A site that mixes small nonpolar side chains with charged and amide groups sets a binder a double task: it must cover the hydrophobic surface while supplying partners for the polar groups it screens from water. Such a site, formed largely by helices, lies on the target considered here, an integration host factor-like helix-two turn-helix domain-containing protein from Collinsella. The binder is a 125-residue nanobody. All structures and effects described below come from computation, not from experiment.

Target sequence: MPLPKRTSEQRQLDLAAAAAVRQARKNIKRDLKEGRIDLEHAIALPVMRRVRVRDLIRALPGVGEVATDEVMTRLSIAENRRVQGLGANQLAGLLEWWDGRQKK

Starting nanobody: QVQLVESGGGSVQAGGSLRLSCAASGQTSFLDAMGWFRQAPGKEREGVAALNTKDGSTYYADSVKGRFTVSLDNAKNTVYLQMNSLKPEDTALYYCAAKSGFDSGNWEPAFWYYWGQGTQVTVSA

Predicted structure:
Amino acid sequence: MPLPKRTSEQRQLDLAAAAAVRQARKNIKRDLKEGRIDLEHAIALPVMRRVRVRDLIRALPGVGEVATDEVMTRLSIAENRRVQGLGANQLAGLLEWWDGRQKK
Amino acid sequence: QVQLVESGGGSVQAGGSLRLSCAASGQTSFLDAMGWFRQAPGKEREGVAALNTKDGSTYYADSVKGRFTVSLDNAKNTVYLQMNSLKPEDTALYYCAAKSGFDSGNWEPAFWYYWGQGTQVTVSA
Repeated sequence: MPLPKRTSEQRQLDLAAAAAVRQARKNIKRDLKEGRIDLEHAIALPVMRRVRVRDLIRALPGVGEVATDEVMTRLSIAENRRVQGLGANQLAGLLEWWDGRQKK
Repeated sequence: QVQLVESGGGSVQAGGSLRLSCAASGQTSFLDAMGWFRQAPGKEREGVAALNTKDGSTYYADSVKGRFTVSLDNAKNTVYLQMNSLKPEDTALYYCAAKSGFDSGNWEPAFWYYWGQGTQVTVSA
């Protein structure tokens, strides 16, 4: 679903206390690490839009620095890229990579 | 994964009552907050009621205090919204929501990350 760059959810986050936003991101990354939320769901959350893609990938269960470096390089995702800056092909590739990894 | 499925929506006349249910499935033991939001046509999604699953505290929007009650059945992993004395302005698509982490009672939808599909409540005059 195409949305403006700044949705009503993003306005809410821009006004929220920075500590509350940081805690929410920490909780989501923990839930990713523990397999409680899937990547496709987490990456679509408004609170995650300004998180670095590297940090999100690293939070996935069983994914270390090497695997993170490899997928980011393969998909031409810059090291400092934030979730909101992912191109459609990069996002699709990332989700396909993760889906393939889970089926092993 | 956590999935939320709402039920119990429908049409009633003003003054009537409805009870919404939201069944949570999957790894639900880490959910610290569950609640209800609603979105009327042309309006932004707003918080209605929320419950801290660990200490049982409840929170309500001013517009529904005294009329709506949120509750949790831990054995069924189901949260309920009892809606009494319904008014036409309560007409909306009602969503169940949940999250992990402390800040239960936060009304901003952006902080909630497990969402149901929504169930329609229509209150006619």

Residues are numbered sequentially along each chain, without an antibody numbering scheme. Every change is in the binder, whose three variable loops are called CDR1, CDR2 and CDR3.

## Design 1: Q27D, F30E and F111I

In the starting CDR1, Gln27 rests on target Arg36, and Phe30 on target Asp31 and Arg36; both become acidic. In CDR3, isoleucine replaces Phe111, which covers target Ala16, Ala20, Val21 and Ala24. In this variant, predicted binding is far weaker than at the start. No reliable binding pose emerges. Removing two aromatic rings may strip away too much packing, but the three changes cannot be judged separately. None is kept.

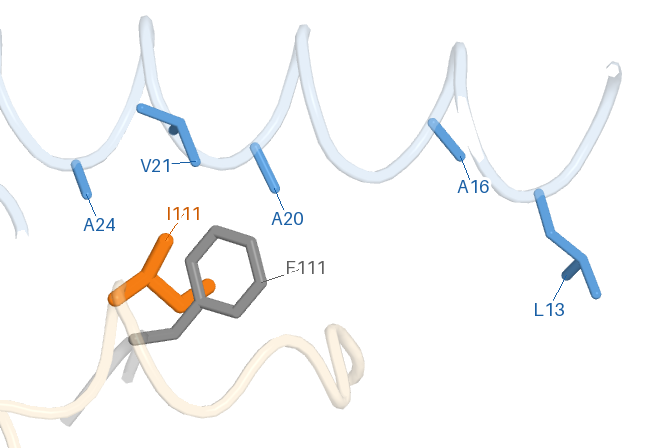
F111I, with the old side chain in gray, the new one in orange and target Leu13, Ala16, Ala20, Val21 and Ala24 in blue. Throughout, dashed lines are the polar contacts of just the one model drawn; a bond that most other predictions lack is treated as absent in the text.

## Design 2: E108T

Threonine replaces CDR3 Glu108, which only grazes target Gln12. According to the model, E108T likely enhances binding. The threonine settles against that glutamine, although binder Ser100 loses its hydrogen bond to target Arg30. A shorter, uncharged side chain may sit more easily against this helix, which also carries target Glu9. This becomes the best design so far.

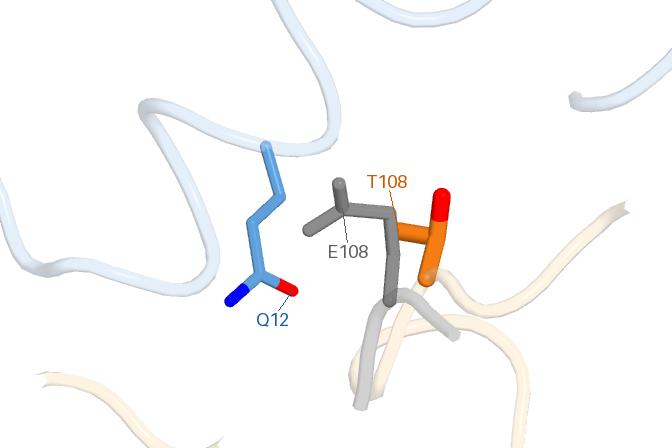
E108T beside target Gln12.

## Design 3: S100Y, G101L and Y114V

Three CDR3 residues change together: Ser100, hydrogen-bonded to target Asp31; Gly101, in marginal contact with target Asn27; and Tyr114, lying against target Ile37 and His41. The variant is predicted to be strongly affinity-lowering relative to the best design so far. The model cannot place it with confidence. Added bulk at the first two positions or loss of the ring at the third could be responsible, and all three changes are dropped.

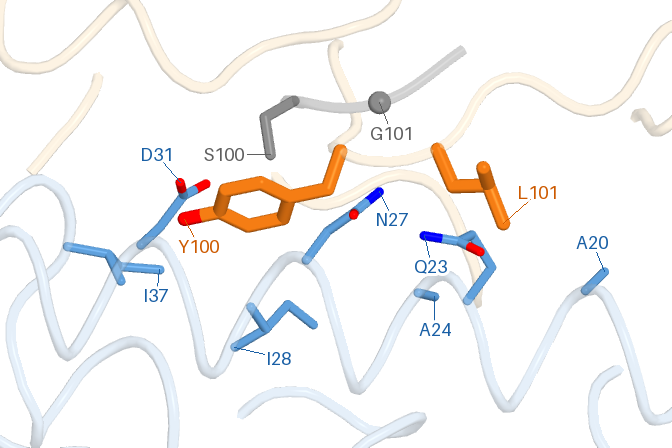
S100Y and G101L, with nearby target residues including Ala24, Asn27, Ile28 and Asp31.

## Design 4: A110N

Asparagine replaces CDR3 Ala110, which nestles against target Glu9 and Leu13 and hydrogen-bonds through its backbone to target Gln12. With A110N, the nanobody is expected to be a much looser partner than the best design so far. Its bound position becomes uncertain. The space beside the helix may admit a methyl group but little more, and alanine stays.

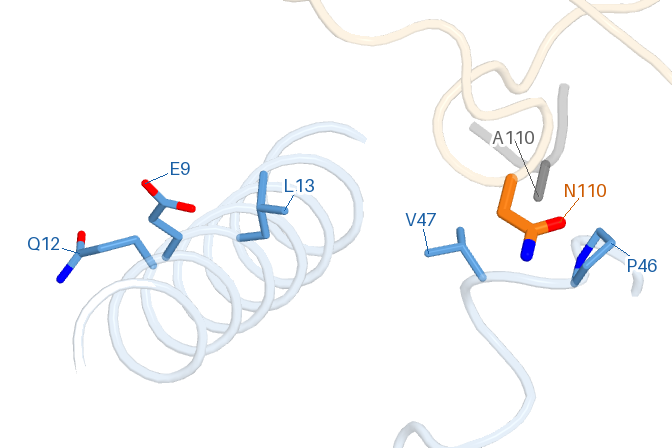
A110N among target Glu9, Gln12, Leu13, Pro46 and Val47.

## Design 5: G105L

Leucine replaces CDR3 Gly105, which has no persistent contact with the target. In the G105L variant, modelled binding is about as strong as in the best design so far. The leucine finds no steady partner either, suggesting that its bulk is tolerated but unused. The change is not carried forward.

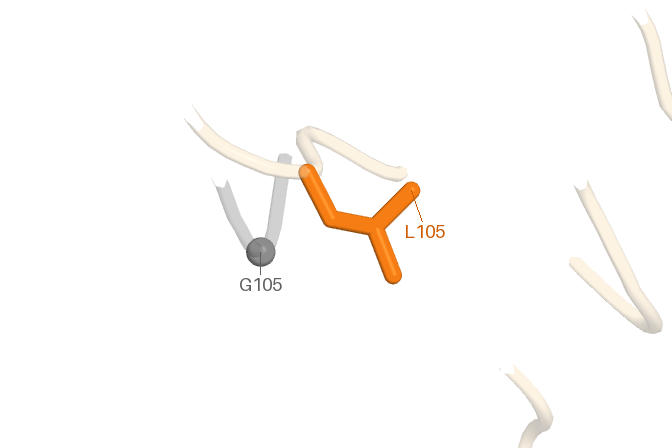
G105L, with no target residue near enough to be drawn.

## Design 6: A110K

Binder Ala110, seated against target Glu9 and Leu13 with its backbone bonded to target Gln12, becomes lysine. The model indicates that A110K likely diminishes binding greatly. No dependable pose is found. Lysine could in principle pair with the target's glutamate, but its length probably prevents the loop from approaching closely. The E108T design remains the best so far.

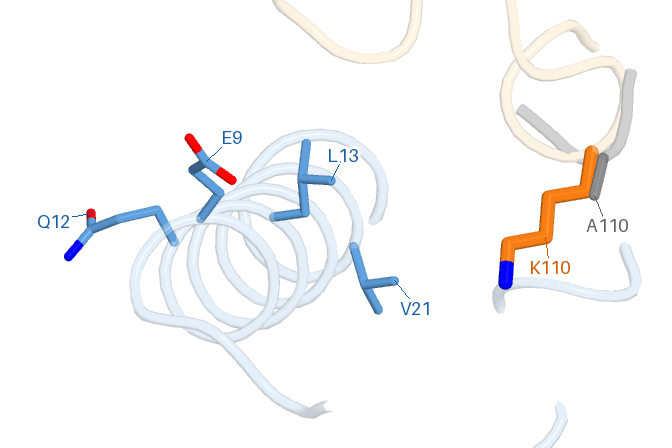
A110K with target Glu9, Gln12, Leu13 and Val21.

## Design 7: Y113F

This change removes the hydroxyl of CDR3 Tyr113, which lies on target Ile28 and Leu45, hydrogen-bonds to target Asp31 and makes a backbone hydrogen bond to target His41. Y113F is computed to be affinity-lowering against the best design so far. Phenylalanine keeps the backbone bond, now contacts target Ala24, Asn27 and Ile28, and loses the bond to the aspartate. Binder Tyr114 takes up a bond to that aspartate, apparently without compensating. The hydroxyl probably both satisfies the carboxylate and positions the ring, and tyrosine is retained.

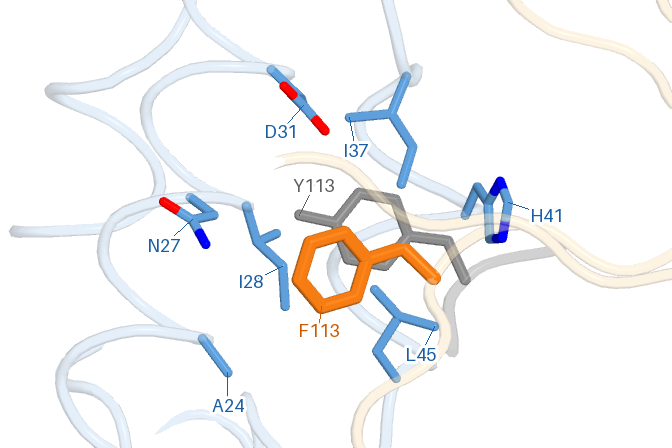
Y113F amid target Ala24, Asn27, Ile28, Asp31, Ile37, His41 and Leu45.

## Design 8: N106L

Leucine replaces CDR3 Asn106, which does not consistently touch the target. With N106L built in, the nanobody is predicted to be a tighter partner than the best design so far. The leucine makes no lasting contact either, but binder Ser100 regains its hydrogen bond to target Arg30, and binder Ala110 now packs against target Gln12. The effect thus appears indirect, perhaps arising from the shape of the loop. N106L is carried forward with E108T.

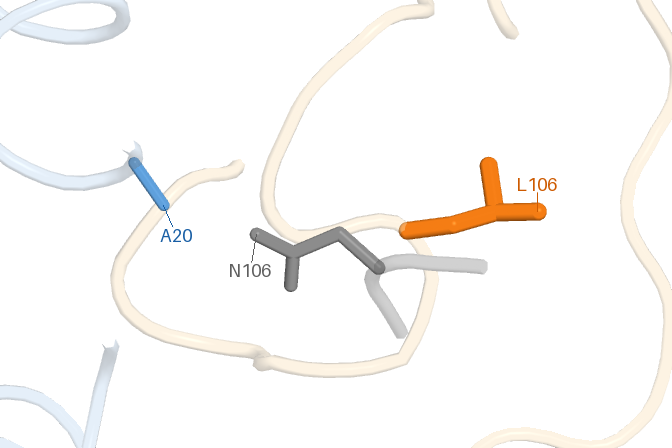
N106L and target Ala20.

## Design 9: A110K with Leu106 present

Lysine again replaces binder Ala110, which now touches target Glu9, Gln12 and Leu13 and retains its backbone hydrogen bond. In this variant, computed binding is far weaker than in the best design so far. As before, the model settles on no credible pose, suggesting that N106L has opened no room for a long side chain. The change is discarded.

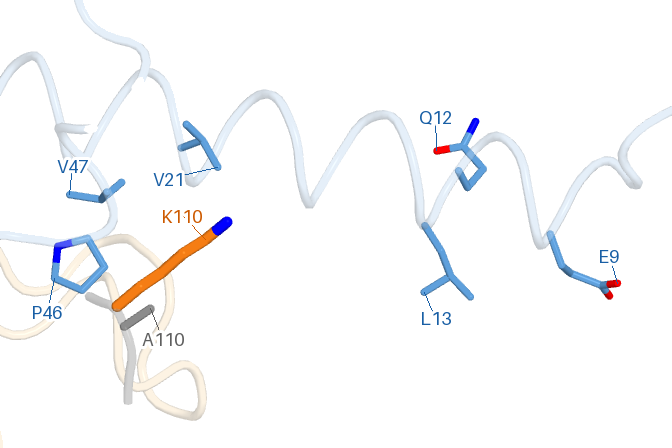
A110K with target Glu9, Gln12, Leu13, Val21, Pro46 and Val47.

## Design 10: F30K

Lysine replaces CDR1 Phe30, whose ring lies against target Asp31 and Arg36. By the model's account, F30K likely weakens binding substantially. The lysine touches the arginine but forms no salt bridge with the aspartate. Binder Ser100 loses its bond to target Arg30, and binder Ala110 its packing on target Gln12; new contacts with target Ile37 and Asp38 do not appear to make up for this. A flexible cation is plausibly a poor substitute for a flat ring beside arginine. Phenylalanine stays.

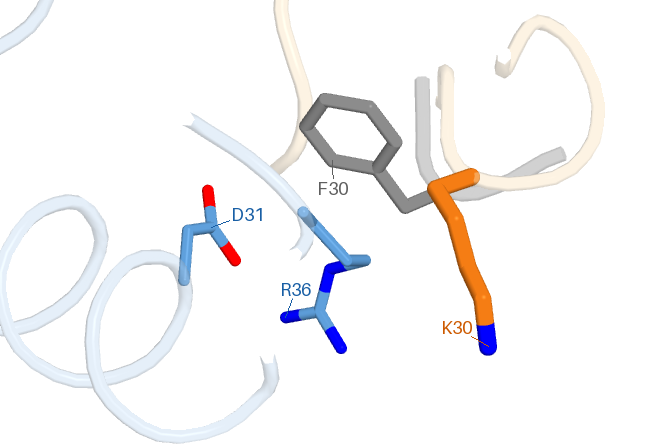
F30K near target Asp31 and Arg36.

## Design 11: A33G, D55S and G105L

The changes fall on Ala33 in CDR1, Asp55 in CDR2 and Gly105 in CDR3, none of which steadily contacts the target. The combination is predicted to be affinity-lowering relative to the best design so far. Binder Leu105 reaches target Ala20, and binder Tyr114 meets target Ile37. However, framework Glu44 loses its salt bridge to target Arg11, and the contacts gained with N106L disappear. The nanobody may have shifted on the site, though no single change can be blamed. All three are set aside.

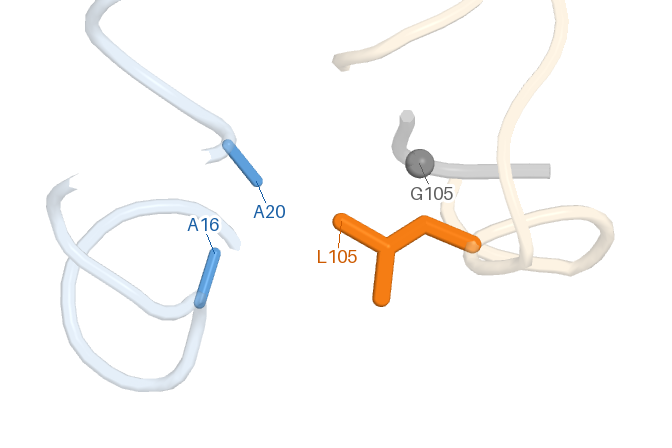
G105L with target Ala16 and Ala20.

## Design 12: F30I

Binder Phe30, in contact with target Asp31 and Arg36, becomes isoleucine. F30I is expected to make the nanobody a far looser partner than the best design so far. Like lysine, isoleucine keeps only the arginine contact, and the contacts gained with N106L again vanish. Hydrophobicity alone therefore seems insufficient; the reach and flat face of the ring probably matter. The change is rejected.

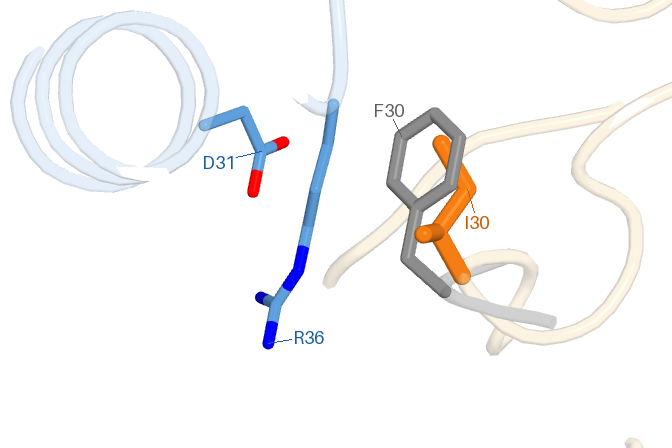
F30I beside target Asp31 and Arg36.

## Design 13: A110L

Leucine replaces binder Ala110, which fits against target Glu9, Gln12 and Leu13. In the A110L variant, predicted binding is much weaker than in the best design so far. The leucine lies instead on target Pro46 and Val47, and the backbone bond to target Gln12 is gone. Binder Pro109 also leaves that glutamine, while the links to target Arg11 and Arg30 break. A larger side chain appears to displace the loop even when it is nonpolar, and alanine is kept.

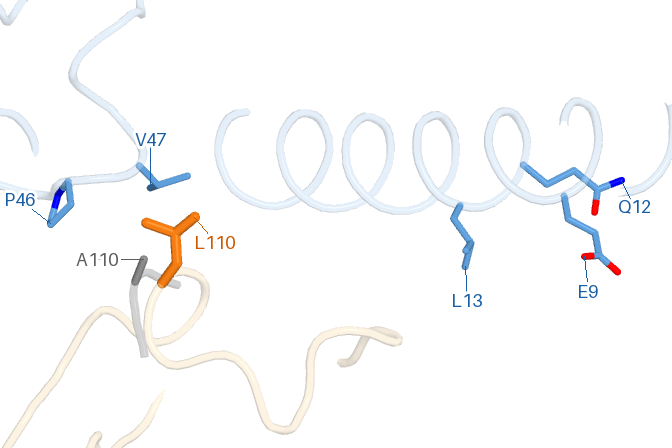
A110L among target Glu9, Gln12, Leu13, Pro46 and Val47.

## Design 14: A110Y

Tyrosine takes the place of binder Ala110 against target Glu9, Gln12 and Leu13. The model suggests that A110Y likely diminishes binding sharply. The ring moves to target Pro46 and Val47, giving up the backbone bond. Binder Glu44, Pro109 and Phe111 lose their contacts with target Arg11, Gln12 and Leu13, respectively. Since amide, cationic, aliphatic and aromatic replacements all fare badly, size is the likeliest common cause. The best design so far is unchanged.

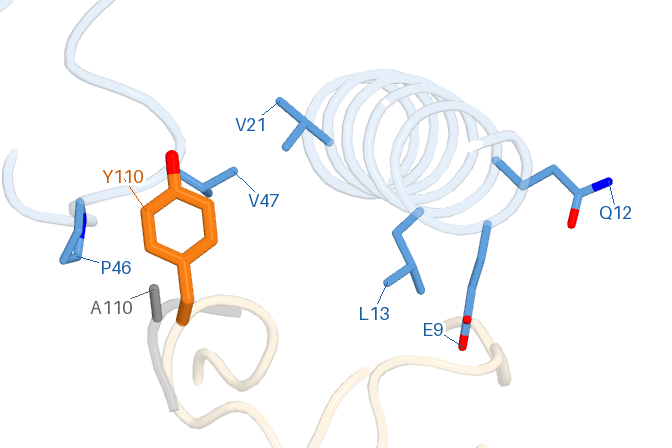
A110Y with target Glu9, Gln12, Leu13, Val21, Pro46 and Val47.

## Design 15: Y114T

Threonine replaces CDR3 Tyr114, which leans on target His41. Y114T is modelled as affinity-lowering compared with the best design so far. Threonine scarcely reaches the histidine, and binder Ala110 no longer packs against target Gln12. A short, branched side chain probably cannot supply the surface that the ring offers. Tyrosine stays.

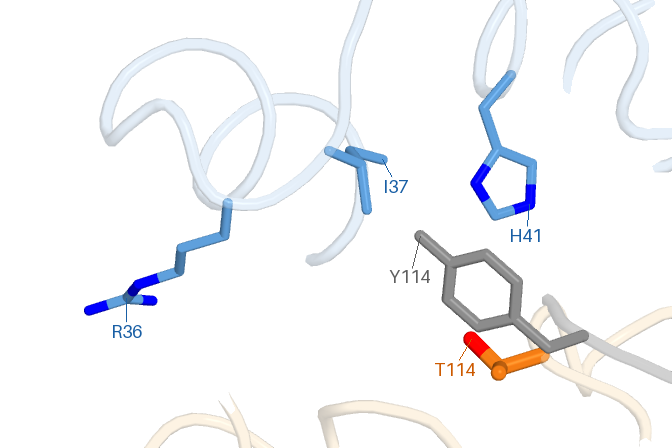
Y114T near target Arg36, Ile37 and His41.

## Design 16: S100T

This change adds a methyl group to binder Ser100, which hydrogen-bonds to target Arg30 and Asp31. With S100T, the nanobody is predicted to be a looser partner than the best design so far. Threonine bonds only to the aspartate, which in turn loses its contact with binder Phe30 and its hydrogen bond with binder Tyr113. Branching next to the backbone may disturb this closely spaced group. The change is not adopted.

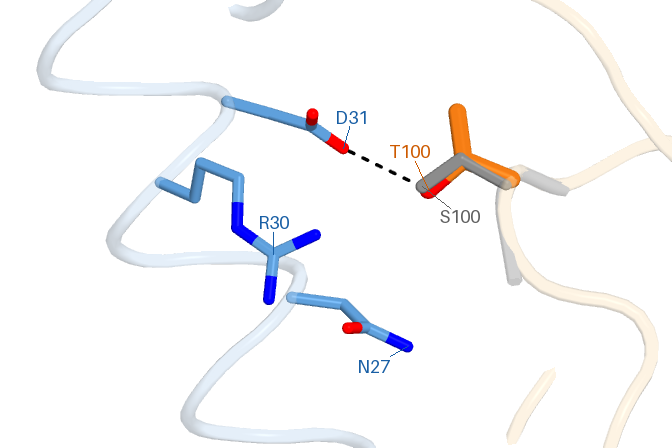
S100T with target Asn27, Arg30 and Asp31.

## Design 17: Q27N, S100N and G101Y

Asparagine replaces both binder Gln27, which brushes target Gly35 and Arg36, and binder Ser100, which bonds to target Arg30 and Asp31. Tyrosine replaces binder Gly101, which lightly touches target Asn27. In this variant, predicted binding is stronger than in the best design so far.

Binder Tyr101 packs against target Asn27 and Asp31, and hydrogen-bonds to the backbone of target Asn27 and to target Asp31 and Arg36. Binder Asn100 bonds only to the aspartate, and binder Asn27 has no steady contact. Elsewhere, binder Tyr113 gains target Ile37, while binder Phe30 leaves target Asp31. The new tyrosine, offering both a ring and a hydroxyl to a polar patch, is a plausible contributor, but no variant isolates it. All three changes are kept.

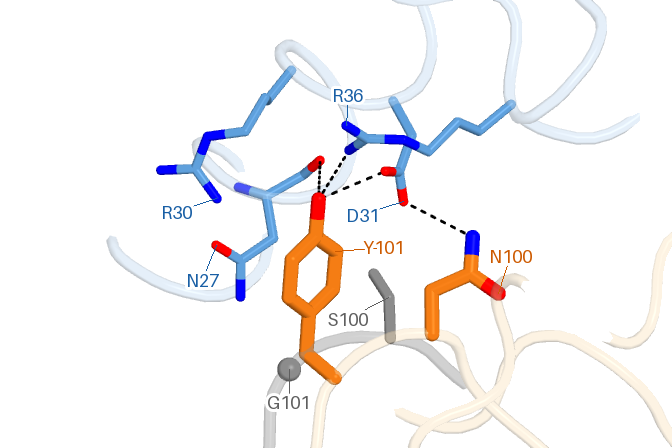
G101Y and S100N with target Asn27, Arg30, Asp31 and Arg36.

## The final design

Design 17 is the best overall and carries Q27N, S100N, G101Y, N106L and E108T. Its predicted binding is far better than that of the starting nanobody, although confidence in the modelled interface is only moderate.

Final sequence: QVQLVESGGGSVQAGGSLRLSCAASGNTSFLDAMGWFRQAPGKEREGVAALNTKDGSTYYADSVKGRFTVSLDNAKNTVYLQMNSLKPEDTALYYCAAKNYFDSGLWTPAFWYYWGQGTQVTVSA

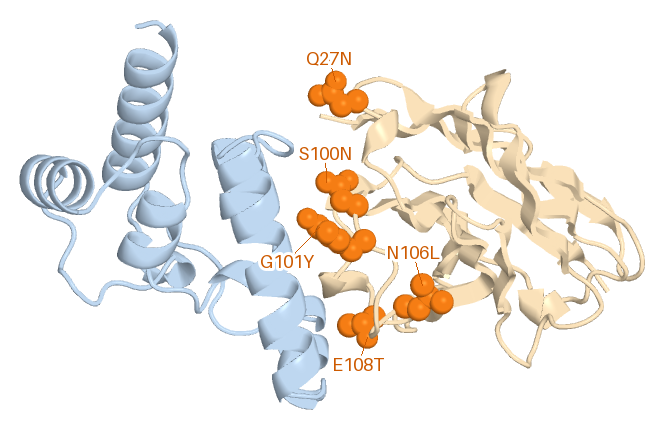
The final complex, with the target in pale blue, the binder in pale orange and the side chains that differ from the start as orange spheres.

## What this target wants from a binder

The predictions favor an interface carried mainly by CDR3. Against target Glu9, Gln12 and Leu13, they favor threonine over glutamate at binder position 108, followed by Pro109 and a small Ala110 whose backbone can bond to the glutamine. Framework Glu44 pairs with target Arg11 nearby. Binder Phe111 covers the nonpolar patch of target Leu13, Ala20, Val21, Ala24 and Val47, though it is never changed alone. Leucine at binder position 106 seems to help indirectly.

Around target Asn27, Asp31 and Arg36, the predictions favor hydrogen-bonding and aromatic side chains. Binder Asn100 and Tyr101, supported only as part of a combined change, join the hydroxyl of binder Tyr113 in bonding to the aspartate, while binder Asp103 bonds to the target's asparagine. Rings are also preferred at binder position 30, against target Arg36, and at binder position 114, against target His41.

The changes to avoid in the binder, on these predictions, are enlarging Ala110, trading Phe30 or Tyr114 for a nonaromatic residue, removing the Tyr113 hydroxyl and placing a β-branched threonine at position 100.